Student: The target is a solute-binding protein family 3/N-terminal domain-containing protein from Cytophagales.

Target sequence: MAHKIRLLLFLLLPLWGLSSCDKIPKDPEDSLEKVSGGTLDVGYSENPPWVVKGAQEPTGLEPEMIKAFAKTIKAKVQWHPGTEQQLLEALEKKELHLVVAGLTDDSPWKSKISFTRPYLTLEKKKHVFGVIMGENALVLELEKFLHKKEEELKKERP

Starting binder: NKRKEIIEKIKQATNRIYQKIKNKLWELIEANEDLIRALKKKGNSKKVKKIIKLLKKSIKKLMKIIEKLNKLFGKLMKIFEKLLKQ

Predicted starting complex, target first:
């Protein structure tokens, strides 16, 4: 207990130096502003049980999480099917905001796009969503949502 | 083109570093929350409540650091995109 508290406090000390002057530019596309109250463009590729192709929209763990997130920012989800490669290229070209495809953080596309923090670690694989590189307000809102969902589950299942 | 190849490699390395730092900051937030939960199980003394308040304040600062990191990364990506268009 005391050792972990001291280590944690030591790690916190450098954080004070980052709160100075804020000439931080906006995201290149302002995706969070455009999507809030509007349309979230989400690419998907079938990968059960994570993403299951449906008649009009995908189902599965990841599409349900994205629909829940979209609700918190009052966005409608527009779904775009494709292969994993097609969807990752569309993300790079900024034609999509998000991709759900059962991605893990060891995907070869990690150099071309950004991933969220892992929302689940299963059998040593860290599951992530693909997001537009550099659209960081949107990514931050999604990561806050994922964190809040994880914390709610920990409270309900001690 | 060697110039564009070098810029692309630096962009890719920057993205990898950004991802690692961001994920570590999230891990630190989770560690703080785990500690809060552990402290709540040990009791509800005035000392424990004070420590929990400090840990919650730390979590808010870590969230702000992630926000600033994300904005800096966005600026860097915009710069790389301009350099690759030249």
């Amino acid at each position: 207990m005391a050792h972990k508290i001291r280590l944690l406090l030591f790690l916190l000390l450098p954080l004070w130096g980052l709160s100075s002057c804020d000439k931080i530019p906006k995201d290149p596309e302002d995706s969070l502003e455009k999507v809030s109250g509007g349309t979230l463009d989400v690419g998907y590729s079938e990968n059960p049980p994570w993403v299951v192709k449906g008649a009009q929209e995908p189902t599965g763990l990841e599409p349900e999480m994205i629909k829940a997130f979209a609700k918190t920012i009052k966005a409608k989800v527009q779904w775009h099917p494709g292969t994993e490669q097609q969807l990752l290229e569309a993300l790079e070209k900024k034609e999509l905001h998000l991709v759900v495809a059962g991605l893990t953080d060891d995907s070869p596309w990690k150099s071309k796009i950004s991933f969220t923090r892992p929302y689940l670690t299963l059998e040593k694989k860290k599951h992530v969503f693909g997001v537009i590189m550099g659209e960081n307000a949107l990514v931050l809102e999604l990561e806050k949502f994922l964190h809040k969902k994880e914390e709610e589950l920990k409270k309900e299942r001690p | 083109n060697k110039r564009k190849e070098i810029i692309e490699k630096i962009k890719q390395a920057t993205n990898r570093i950004y991802q690692k730092i961001k994920n570590k900051l999230w891990e630190l937030i989770e560690a703080n929350e785990d500690l809060i939960r552990a402290l709540k199980k040990k009791g509800n003394s005035k000392k424990v409540k004070k420590i929990i308040k400090l840990l919650k304040k730390s979590i808010k600062k870590l969230m702000k650091i992630i926000e600033k990191l994300n904005k800096l990364f966005g600026k860097l990506m915009k710069i790389f995109e301009k350099l690759l268009k030249q």

Tutor: None of these binders has been made or assayed, so every structure and outcome is a prediction.

Student: What does the binder swap Q12E do?

Tutor: Predicted binding stays about the same. In the binder's first helix, Glu12 keeps Gln12's contact with target Ser111 and adds a salt bridge to target Lys112. Binder Tyr18 loses its hydrogen bond to target Asn136, which may offset that gain. The starting design remains the reference, the best so far, on which each step builds.

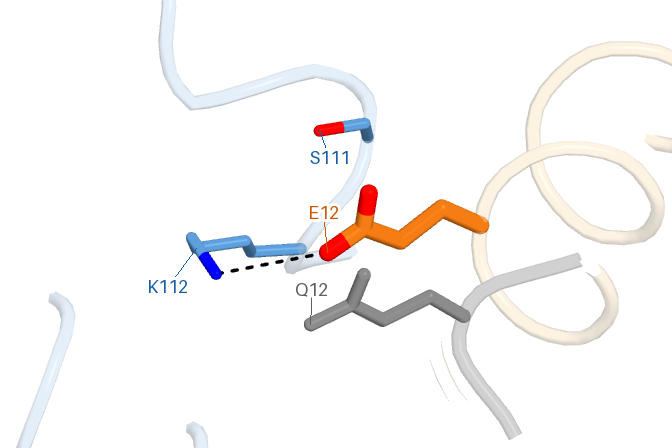
Q12E beside target Ser111 and Lys112, with the old side chain gray, the new one orange and target residues blue. In every panel, a dashed line is a polar contact in that particular model; the text counts only contacts that most of the models share.

Student: What about S58Y, in the second helix?

Tutor: It comes out level in the prediction and is dropped. Binder Ser58 rests against target Leu12, whereas the larger tyrosine finds no lasting partner. Binder Tyr18 again loses its hydrogen bond.

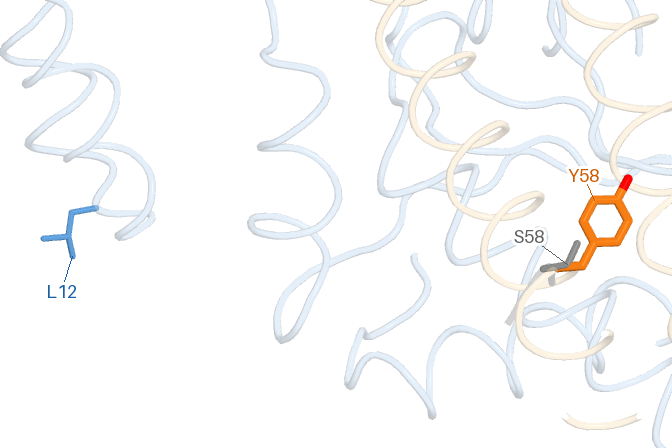
S58Y with target Leu12.

Student: And S58D?

Tutor: The modelled interaction is essentially unchanged, so serine stays. Aspartate also gives up target Leu12. The binder's Tyr18 bond goes too, as do its Lys71 and Lys75 contacts with target Ile24 and Pro25, suggesting that these contribute little here.

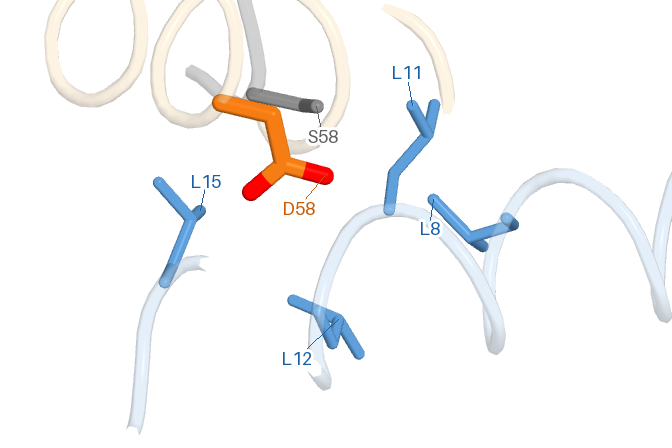
S58D with target Leu8, Leu11, Leu12 and Leu15.

Student: How does L72I fare?

Tutor: It is expected to bind about as well, and is not kept. In the binder's second helix, Leu72 grazes target Ile24, while isoleucine grazes target Leu15, trading one marginal hydrophobic contact for another.

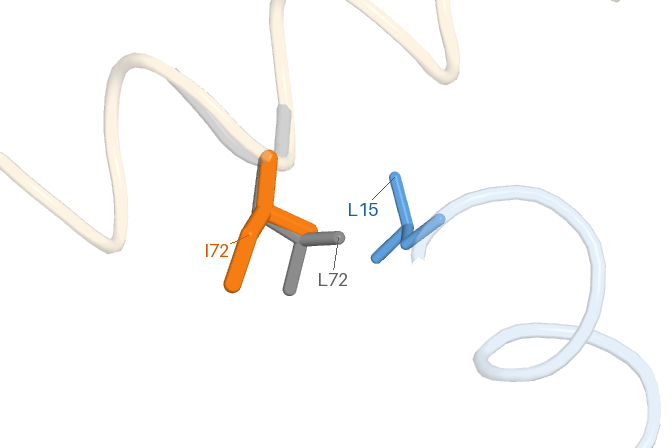
L72I near target Leu15, with the old binder laid onto the new pose.

Student: What happens with K11A, L62H and N70D together?

Tutor: They make a poorer predicted binder, and the reference stands. There, binder Lys11 brushes target Met133, binder Leu62 lies against target Leu15, and binder Asn70 touches target Asn136 and hydrogen-bonds to it through its own backbone. The variant cannot be placed reliably. Lost hydrophobic contact or the new negative charge might hurt, but no single swap can be blamed.

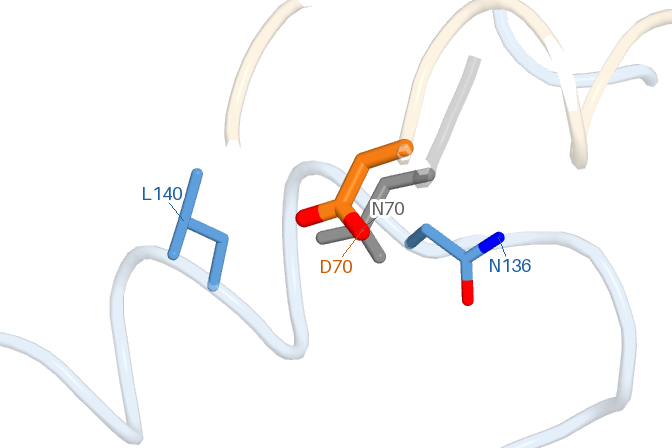
N70D with target Asn136 and Leu140.

Student: What does M77I do?

Tutor: It comes out far ahead in the prediction and becomes the reference. In the binder's second helix, both side chains sit against the target's loop residues Met133 and Gly134, so the contacts alone don't explain the gain. Perhaps the branched, less flexible isoleucine fits that surface while giving up less freedom of movement.

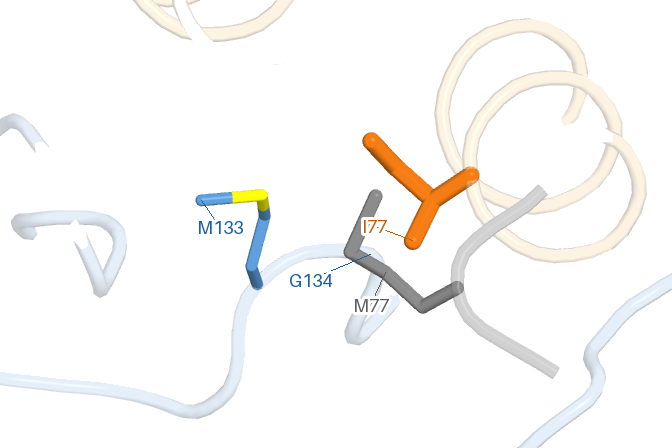
M77I with target Met133 and Gly134.

Student: And K71R on top of that?

Tutor: Predicted binding hardly moves, so lysine stays. In the second helix, binder Lys71 only skims target Asn136, while arginine leans on target Lys26. Binder Gln12 meanwhile loses its contact with target Ser111, possibly an even exchange.

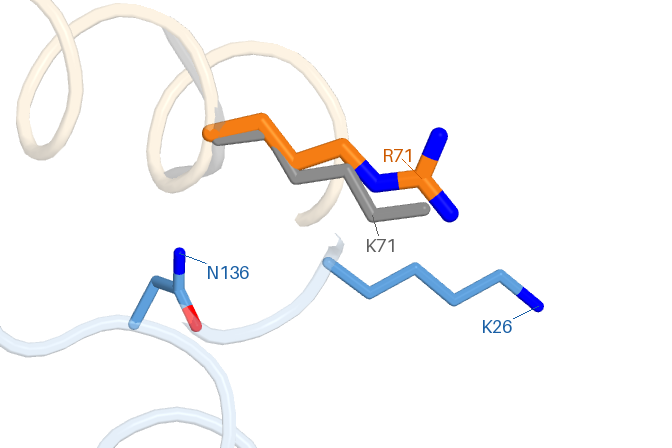
K71R with target Lys26 and Asn136.

Student: What about a step combining I21F, N23F and F73Q?

Tutor: The modelled interaction gets much weaker, and the swaps are discarded. In the reference, binder Ile21 has no consistent partner, binder Asn23 lightly touches target Arg117 and Pro118, and binder Phe73 covers target Met133 and Gly134. The variant has no dependable bound arrangement. Added bulk on the first helix or the lost ring on the second could be responsible, but this step cannot separate them.

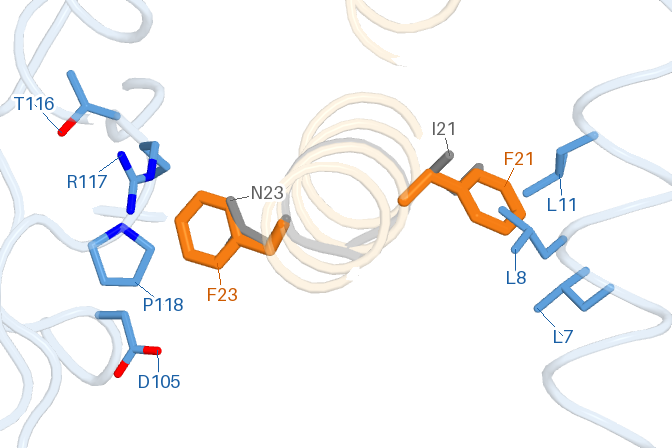
N23F and I21F, laid onto the earlier design's pose, with target residues including Leu8, Thr116, Arg117 and Pro118.

Student: How does W26Q turn out?

Tutor: It is predicted to destabilize the complex greatly, so tryptophan stays. From the first helix, binder Trp26 nestles against target Arg117, Glu143, Lys144 and His147, and hydrogen-bonds to Glu143. Glutamine keeps that bond and the Arg117 contact and reaches target Leu140, but loses the remaining packing. The binder shifts, and among other rearrangements its Asn15 loses hydrogen bonds to the target backbone at Lys110 and Ile113. The broad ring apparently supplies something a hydrogen bond cannot replace.

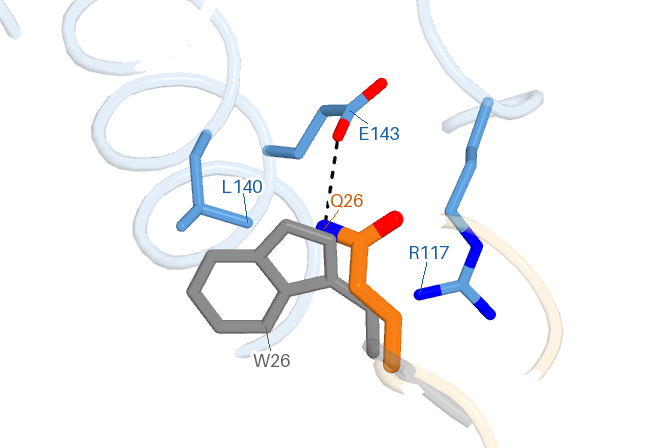
W26Q with target Arg117, Leu140 and Glu143, the old binder laid onto the new pose.

Student: What about E30D, a turn further along?

Tutor: This is a better predicted binder and becomes the reference, with Ile77 retained. Binder Asp30 keeps the salt bridge to target Arg117 and stays near the like-charged target Glu150, now with Glu151 close as well. Those contacts don't account for the gain, though a shorter side chain might hold the bridge with less flexibility to lose.

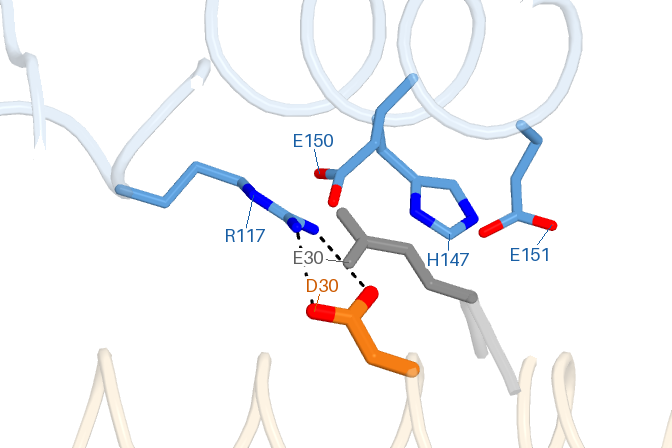
E30D with target Arg117, His147, Glu150 and Glu151.

Student: And K22R?

Tutor: It roughly ties in the prediction and is not adopted. Like Lys22 in the binder's first helix, arginine forms a salt bridge with target Glu143 and a hydrogen bond to the backbone of target Phe115. It also touches target Val139. The binder moves, gaining contacts with target Ser111 and Asn136, while its Asn15 leaves target Ser114 and its Phe73 leaves target Met133 and Gly134. These changes may cancel.

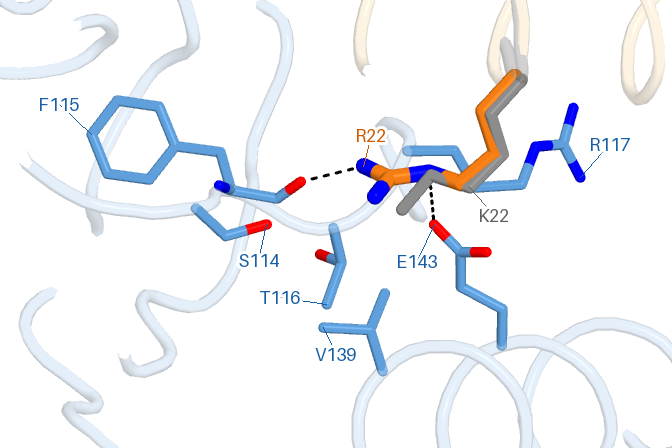
K22R with target residues including Phe115, Val139 and Glu143, the old binder laid onto the new pose.

Student: What does E33Y do?

Tutor: It comes out behind in the prediction, so glutamate stays. Both residues reach from the binder's first helix to lie against target His147 and Glu151. Tyrosine removes a like charge near Glu151 but loses the hydrogen bond to His147, which suggests that the bond is worth more than the repulsion costs.

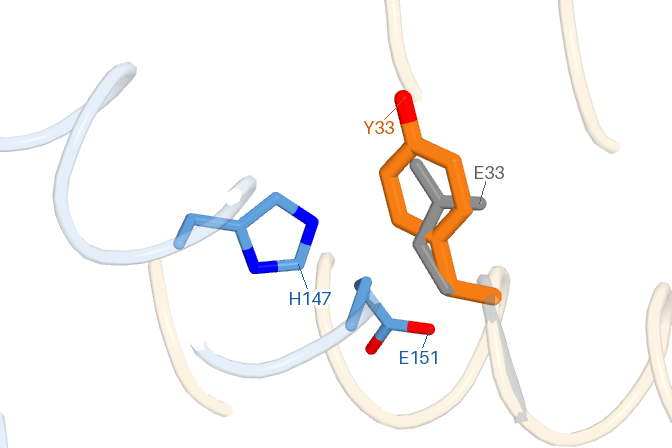
E33Y with target His147 and Glu151, the old binder laid onto the new pose.

Student: How about W26A?

Tutor: It is expected to be a far weaker binder and is rejected. No trustworthy placement emerges, but alanine's methyl group could hardly span target Arg117, Glu143, Lys144 and His147, and it cannot form tryptophan's hydrogen bond. Together with the glutamine result, this points to a need for the large ring.

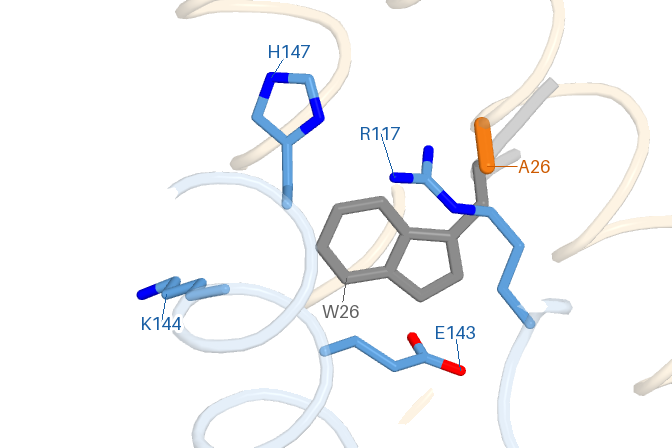
W26A with target Arg117, Glu143, Lys144 and His147.

Student: What happens with R16L, K22R and F73H together?

Tutor: The modelled interaction gets stronger, and all three enter the reference. In the first helix, binder Arg16 has no stable partner, whereas leucine settles against target Lys110 and Ser111, perhaps helped by removing a positive charge near that lysine. Binder Arg22 keeps the contacts with target Phe115 and Glu143 and adds a hydrogen bond to target Ser114. Binder His73 trades phenylalanine's packing against target Met133 and Gly134 for a hydrogen bond to target Asn136.

The binder also shifts. Its Gln12 and Asn15 gain hydrogen bonds to target Ser111, and its Tyr18 to target Asn136, while its Asn15 releases target Ser114 and its Glu67 leaves target Leu140. Since K22R alone is neutral, the gain probably needs one or both of the other swaps, but neither is isolated.

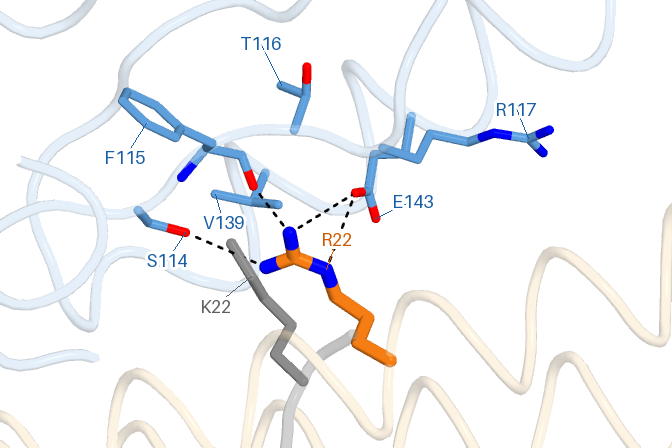
K22R with target residues including Ser114, Phe115 and Glu143.

Student: And L62I?

Tutor: The predicted stability of the complex is much the same, so leucine stays. Neither side chain at this second-helix position holds a target contact. Binder Asn23 now rests on target Arg117, without evident benefit.

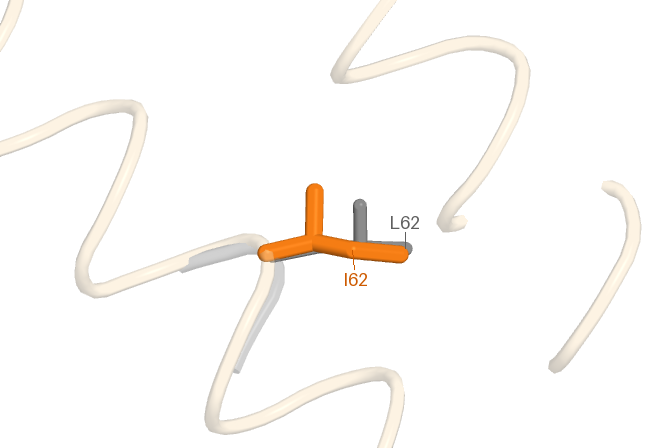
L62I, with no target residue close enough to be drawn.

Student: Which design is best overall?

Tutor: The one carrying R16L, K22R, E30D, F73H and M77I, which comes out far ahead of the start in the prediction and has a confidently modelled interface.

Final binder: NKRKEIIEKIKQATNLIYQKIRNKLWELIDANEDLIRALKKKGNSKKVKKIIKLLKKSIKKLMKIIEKLNKLHGKLIKIFEKLLKQ

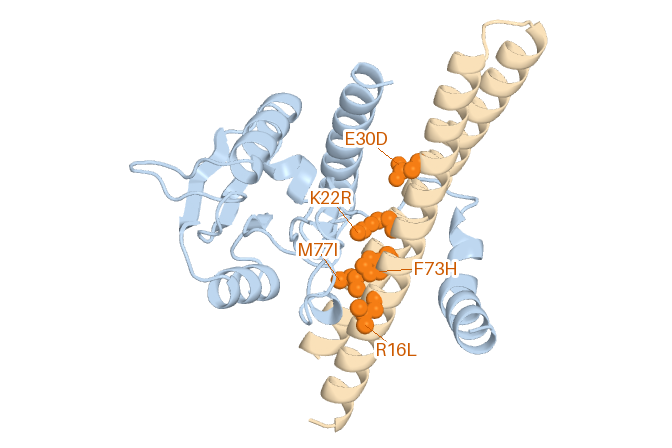
The whole final complex, with the target pale blue, the binder pale orange and side chains that differ from the start as orange spheres.

Student: So what does this target want from a binder?

Tutor: The predictions most clearly favor tryptophan at binder position 26, spread across target Arg117 and the helix bearing Glu143 and His147, and isoleucine at 77, against target Met133 and Gly134. They prefer a short acid at 30, paired with target Arg117, and glutamate at 33, hydrogen-bonded to target His147.

As a group, they favor hydrophobic Leu16, positive Arg22 and hydrogen-bonding His73 on the binder. Its Asn15 and Gln19 also bond to the target backbone, though no swap probes them. Binder positions 58, 71 and 72 seem indifferent to the swaps tried.

They argue against shrinking binder Trp26, putting tyrosine at 33, or using either of two combinations: K11A with L62H and N70D, or I21F with N23F and F73Q.